Side chain changes in a minibinder against E. coli YhhL

The starting design is an 89-residue minibinder that lays two helices across a largely helical, hydrophobic face of YhhL, an uncharacterized Escherichia coli protein. All structures and binding outcomes here are computer predictions, with nothing measured at the bench.

Target sequence: MLINIGRLLMLCVWGFLILNLVHPFPRPLNIFVNVALIFTVLMHGMQLALLKSTLPKDGPQMTTAEKVRIFLFGVFELLAWQKKFKVKK

Starting binder: SIPMTRAMLKTVDIINRLETKLAAKTLKELAGMLEEAEKSGDKKKAAETQMNIDITKFILAVNVYDHQAFPEILKEQLAEEEAAEAASN

Folding the sequences together gives this model.
């Protein structure tokens, strides 16, 4: 499974997003990267919210580490989570 | 919930459309800047512009995969929620 490659690639993207905050790229790249940061935060936030909403209320809650991984890795972490639960079910 | 999942799906579609449009505009502008730098013989500007093109393409490629996989996950979740509601009636 190539999920770990996706996680690595997503970390590289976060590197560019954060670098642009500290030392902005020239226009027009800085504008794209700023917008990409906003959209990535929104997308990963919605992905976390979706996963939290699918968990049973009477089951174990998500750990802080699990929340952080989803926020950082986005769909690559969602796919890993979905694969684990689909196999068990 | 069904309303939350539908709202997420609509929001994700809007974000993806805006992200794609901005990336296209950014790459078109950068391509024009590269052409001008090459015509003027400014090798440093050409190299910098090419690097900015490469960064834009990389961020776009990773984010497109992440952000376009999410609607498919949302569609699956919506179908499951609709089936569960129908089964409880």
């Amino acid at each position: 499974m190539l999920i770990n490659i996706g996680r690595l690639l997503m970390l590289c993207v976060w590197g560019f997003l954060i670098l642009n905050l500290v030392h902005p790229f020239p226009r027009p790249l800085n504008i794209f990267v700023n917008v990409a940061l906003i959209f990535t935060v929104l997308m990963h936030g919605m992905q976390l919210a979706l996963l939290k909403s699918t968990l049973p209320k009477d089951g174990p809650q998500m750990t802080t580490a699990e929340k952080v991984r989803i926020f950082l890795f986005g769909v690559f972490e969602l796919l890993a989570w979905q694969k684990k639960f689909k196999v068990k079910k | 919930s069904i309303p939350m999942t539908r709202a997420m799906l609509k929001t994700v579609d809007i974000i993806n459309r805006l992200e794609t449009k901005l990336a296209a505009k950014t790459l078109k502008e950068l391509a024009g800047m590269l052409e001008e730098a090459e015509k003027s013989g400014d090798k440093k500007k050409a190299a910098e512009t090419q690097m900015n093109i490469d960064i834009t393409k990389f961020i776009l490629a990773v984010n497109v995969y992440d952000h376009q996989a999410f609607p498919e996950i949302l569609k699956e979740q919506l179908a499951e929620e609709e089936a569960a509601e129908a089964a409880s009636n």

The binder's first helix runs from target Met46 and Leu50, past Phe39 and Phe32, to Pro28. The second returns alongside it, setting binder Phe58 against target Leu9, Cys12, Val13 and Phe16, and binder Phe70 against target Met46, Gln47, Leu50 and Leu78. Between these patches, binder Asp66 hydrogen bonds to target His44, Gln47 and the backbone of Val75. Every mutation below is in the binder, and each variant is compared with the reference, meaning the best design so far.

1. Changing isoleucine 15 to tryptophan, glutamate 29 to tyrosine and phenylalanine 70 to glutamine gives a poorer predicted binder. Trp15 adds target Met46 to its neighbours, and Tyr29 stays on target Pro28. Gln70, however, trades the ring's packing against target Met46, Gln47, Leu50 and Leu78 for a hydrogen bond to Gln47. Uncovering that greasy patch is a plausible cost, though the three mutations cannot be separated. The starting design remains the reference.

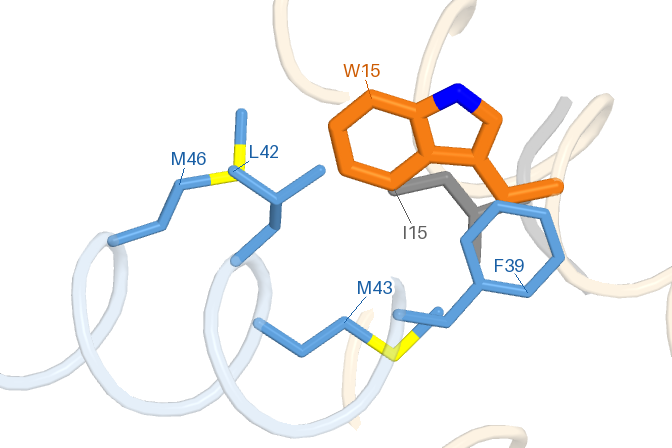
Isoleucine 15 to tryptophan beside target Phe39, Leu42, Met43 and Met46, with the old side chain gray, the new one orange and target residues blue. Throughout, dashed lines are the polar contacts of just the one model drawn; the discussion ignores those that don't recur across predictions.

2. The combination of asparagine 52 to valine, aspartate 66 to asparagine and isoleucine 73 to lysine is predicted to bind more weakly. Val52 still touches target Leu29. Asn66 keeps the bonds to target Gln47 and Val75 and adds one to the Phe73 backbone, but loses His44. Lys73 leaves target Leu78 and Leu79 to hydrogen bond with Gln82. The missing histidine bond or the lost leucine packing could be responsible, and none of the mutations is kept.

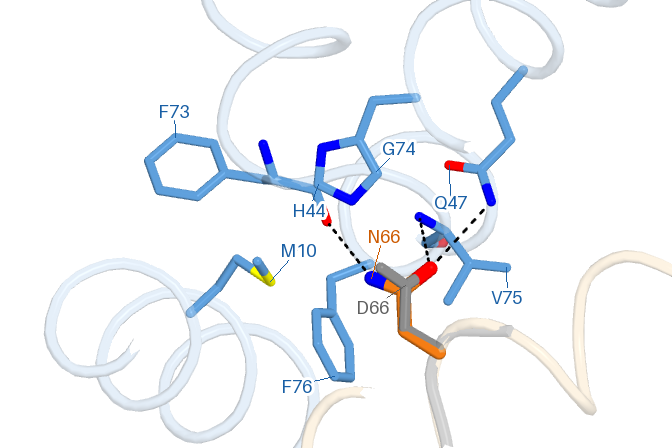
Aspartate 66 to asparagine, with target His44, Gln47, Phe73 and Val75.

3. With glutamate 19 to phenylalanine alone, predicted affinity is slightly higher. The glutamate touches only target Phe39, whereas the ring also reaches Phe32 and Ala36, spanning successive turns of one target helix. An aromatic group probably suits the space over a small alanine between two phenylalanines. This variant becomes the reference.

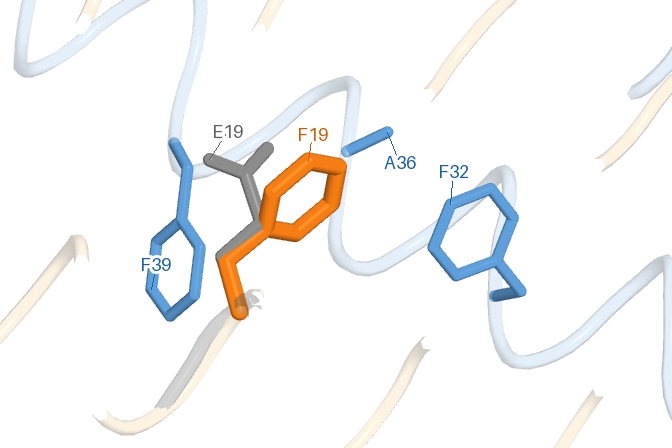
Glutamate 19 to phenylalanine, with target Phe32, Ala36 and Phe39.

4. Mutating valine 12 to threonine while returning phenylalanine 19 to glutamate is predicted to be tolerated, with no clear change. Thr12 keeps target Met43 but loses Met46, and Glu19 again touches only Phe39. The thinner packing has little apparent cost, which suggests that any benefit from Phe19 is modest. The reference keeps Val12 and Phe19.

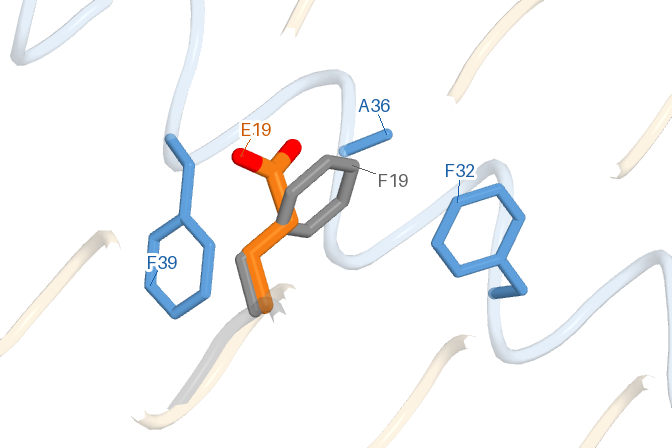
Phenylalanine 19 to glutamate, with target Phe32, Ala36 and Phe39.

5. Asparagine 52 to aspartate leaves predicted affinity about where it is. Both side chains rest against target Leu29, and they are nearly the same shape, so this contact seems indifferent to the added charge. Asn52 stays.

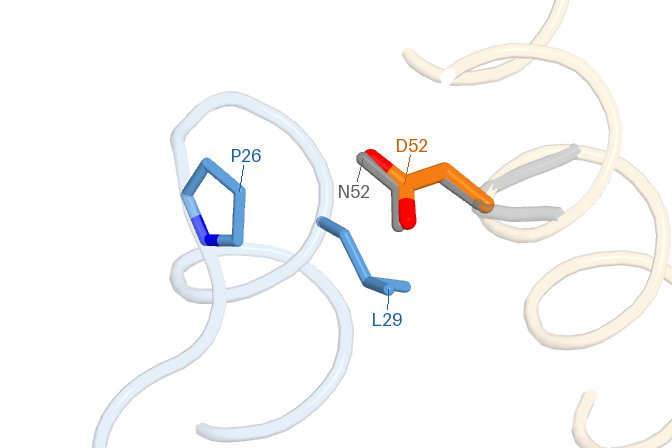
Asparagine 52 to aspartate, near target Pro26 and Leu29.

6. Alanine 23 to tyrosine makes a slightly poorer predicted binder. The much larger side chain finds no partner beyond target Phe32, which alanine already touches. Farther away, target Leu79 exchanges binder Ile73 for Tyr65, and binder Glu76 swaps its hydrogen bond to target Gln82 for a salt bridge with Lys89. These shifts do not clearly explain the small decline, and Ala23 is retained.

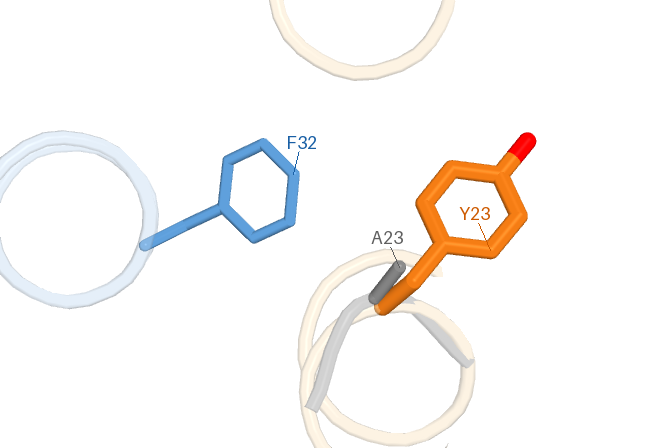
Alanine 23 to tyrosine, next to target Phe32.

7. Together, phenylalanine 19 to tryptophan, phenylalanine 58 to methionine and aspartate 66 to histidine are predicted to be severely damaging. Trp19 adds a contact with target Val35, but Met58 holds only Cys12 and Phe16, giving up Leu9 and Val13. His66 still bonds to target His44 while losing the bonds to Gln47 and the Val75 backbone. Weakening a hydrophobic patch and a polar network at once could account for so large a drop, although the bulk of Trp19 may contribute. The reference is unchanged.

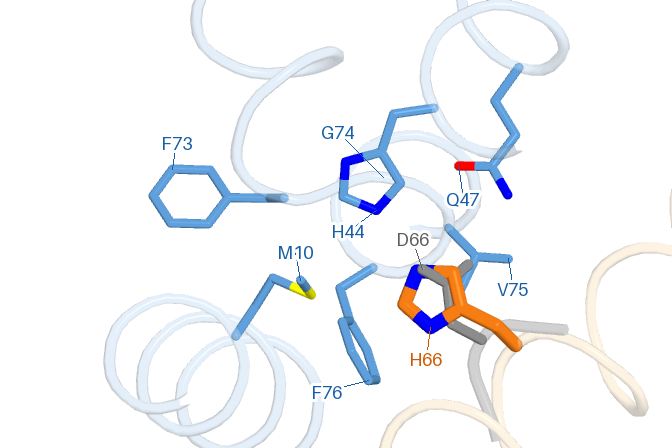
Aspartate 66 to histidine, with target His44, Gln47, Val75 and Phe76.

8. A variant with threonine 56 to valine, tyrosine 65 to phenylalanine and aspartate 66 to glutamate is predicted to bind more tightly. Val56 stays on target Phe32, and Phe65 on target Val75 and Phe76, so each sheds a hydroxyl beside nonpolar partners. Glu66 preserves the bonds to target His44, Gln47 and the Val75 backbone, and its longer chain also meets Met43. Easier burial and better reach are both reasonable explanations, and all three mutations pass into the new reference.

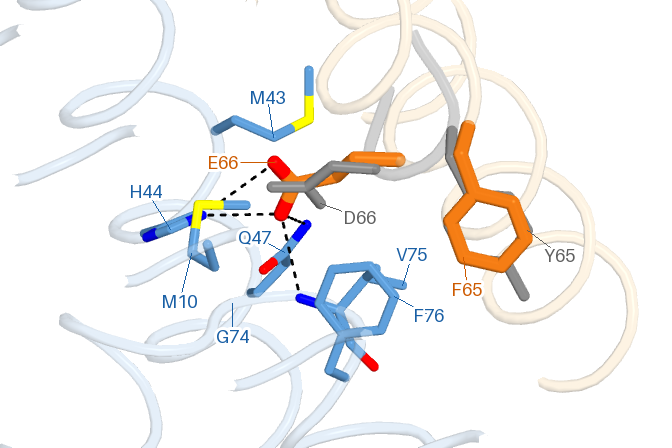
Aspartate 66 to glutamate and tyrosine 65 to phenylalanine, with target Met43, His44, Gln47, Val75 and Phe76.

9. Leucine 30 to tyrosine is predicted to be roughly neutral. Tyr30 keeps target Pro28 and gains both packing and a backbone hydrogen bond with Leu29. Meanwhile, binder Thr26 loses target Phe32, and binder Ile15 and Glu66 lose target Met43. The gains and losses may cancel, and Leu30 remains.

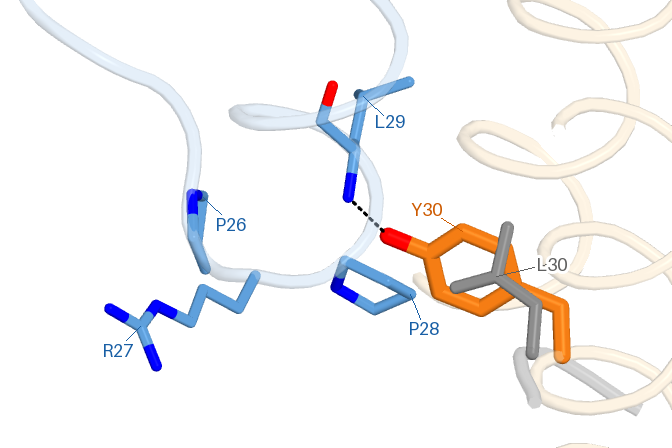
Leucine 30 to tyrosine, with target Pro26, Arg27, Pro28 and Leu29.

10. Pairing valine 56 to isoleucine with asparagine 63 to histidine makes little difference to predicted binding. Ile56 reaches target Leu29 as well as Phe32. In the reference, Asn63 only grazes target Val13 and Thr40, and His63 has no consistent partner, so there may be little to lose there. Neither mutation is adopted.

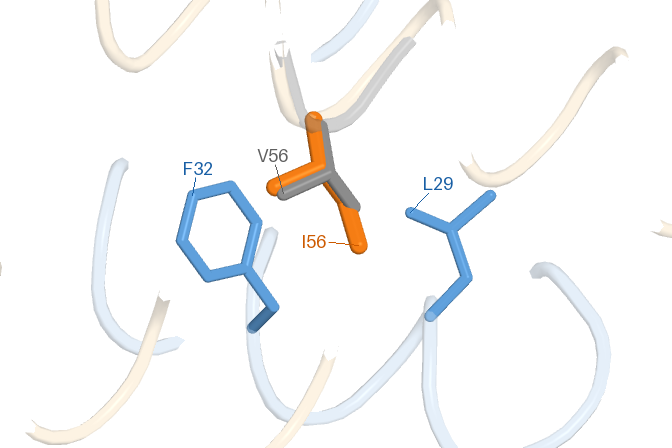
Valine 56 to isoleucine, with target Leu29 and Phe32.

11. After valine 12 to isoleucine, asparagine 52 to aspartate and glutamate 66 to aspartate, predicted affinity is lower. Ile12 and Asp52 keep their respective target partners, Met43 and Leu29. Asp66 makes the same hydrogen bonds as glutamate but no longer touches target Met43. Because Asp52 is neutral alone in variant 5, suspicion falls on the shorter acid at 66 or the extra bulk at 12. The reference stands.

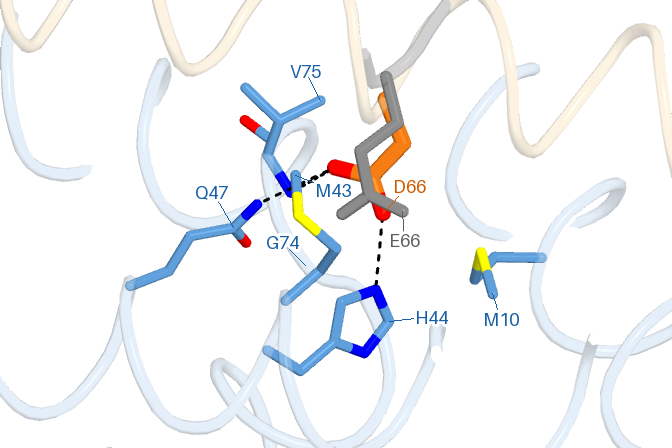
Glutamate 66 to aspartate, with target Met43, His44, Gln47 and Val75.

12. Isoleucine 15 to serine, leucine 18 to valine and phenylalanine 58 to tyrosine are predicted to be tolerated together, with no net gain. Ser15 loses target Met43 and only brushes Phe39, which Val18 still contacts. Tyr58 retains all of the phenylalanine's packing and adds a hydrogen bond to the backbone of target Leu9. That bond may offset the smaller side chains, or position 15 may simply matter little. The variant is set aside.

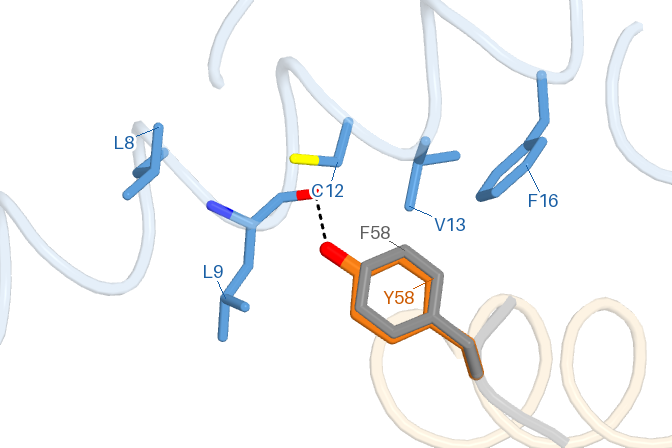
Phenylalanine 58 to tyrosine, with target Leu9, Cys12, Val13 and Phe16.

13. Reverting both phenylalanine 19 to glutamate and glutamate 66 to aspartate gives a far poorer predicted binder. Glu19 loses target Phe32 and Ala36, Asp66 loses target Met43, and binder Phe70 slips off target Met43 and Leu50. Since Glu19 costs little in variant 4 and Asp66 also appears in variant 11, the shorter acid is the likelier cause, even with its hydrogen bonds intact. Neither reversion is kept.

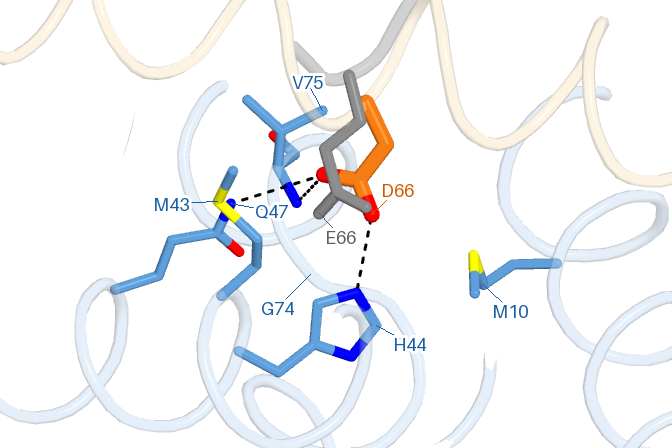
Glutamate 66 to aspartate, among target Met10, Met43, His44, Gln47 and Val75.

14. Lysine 10 to glutamate with phenylalanine 19 to glutamate is predicted to be advantageous. Binder position 10 has no stable target contact before or after, and Glu19 keeps target Ala36 and Phe39 while losing Phe32. The contacts do not explain the gain, though altered charge or helix behaviour might. The result does fit the idea that Asp66 is the main problem in variant 13. Both mutations are carried forward.

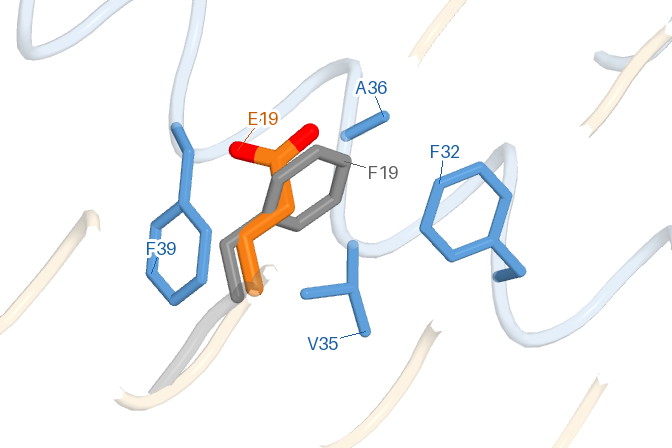
Phenylalanine 19 to glutamate, with target Phe32, Val35, Ala36 and Phe39.

Variant 14 is the best design overall, a far better predicted binder than the start, with a confidently modelled interface. Its net mutations are lysine 10 to glutamate, threonine 56 to valine, tyrosine 65 to phenylalanine and aspartate 66 to glutamate.

Final binder: SIPMTRAMLETVDIINRLETKLAAKTLKELAGMLEEAEKSGDKKKAAETQMNIDIVKFILAVNVFEHQAFPEILKEQLAEEEAAEAASN

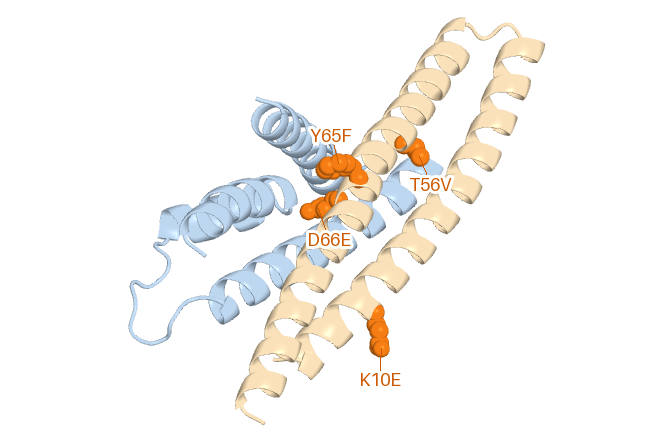
The whole final complex, with the target pale blue, the binder pale orange and side chains that differ from the start shown as orange spheres.

For YhhL, the predictions favor a broad hydrophobic face around one well-placed acid. Glutamate at binder position 66 bonds to target His44, Gln47 and the Val75 backbone while reaching Met43. Around it they favor phenylalanine or tyrosine at 58 for the target patch from Leu9 to Phe16, phenylalanine at 70 for target Met46, Leu50 and Leu78, and isoleucine at 73 for target Leu78 and Leu79. Valine or isoleucine at 56 and phenylalanine at 65 complete that face. These preferences are inferred from grouped mutations.

The binder's first helix covers target Pro28, Phe32, Phe39 and Met46 and appears more forgiving: position 19 accepts phenylalanine or glutamate, the latter doing best alongside Glu10, and alanine is slightly preferred to tyrosine at 23. The changes to avoid, judging by the poorer predicted binders, are aspartate, asparagine or histidine in place of Glu66, polar residues at 70 or 73, and loss of the ring at 58.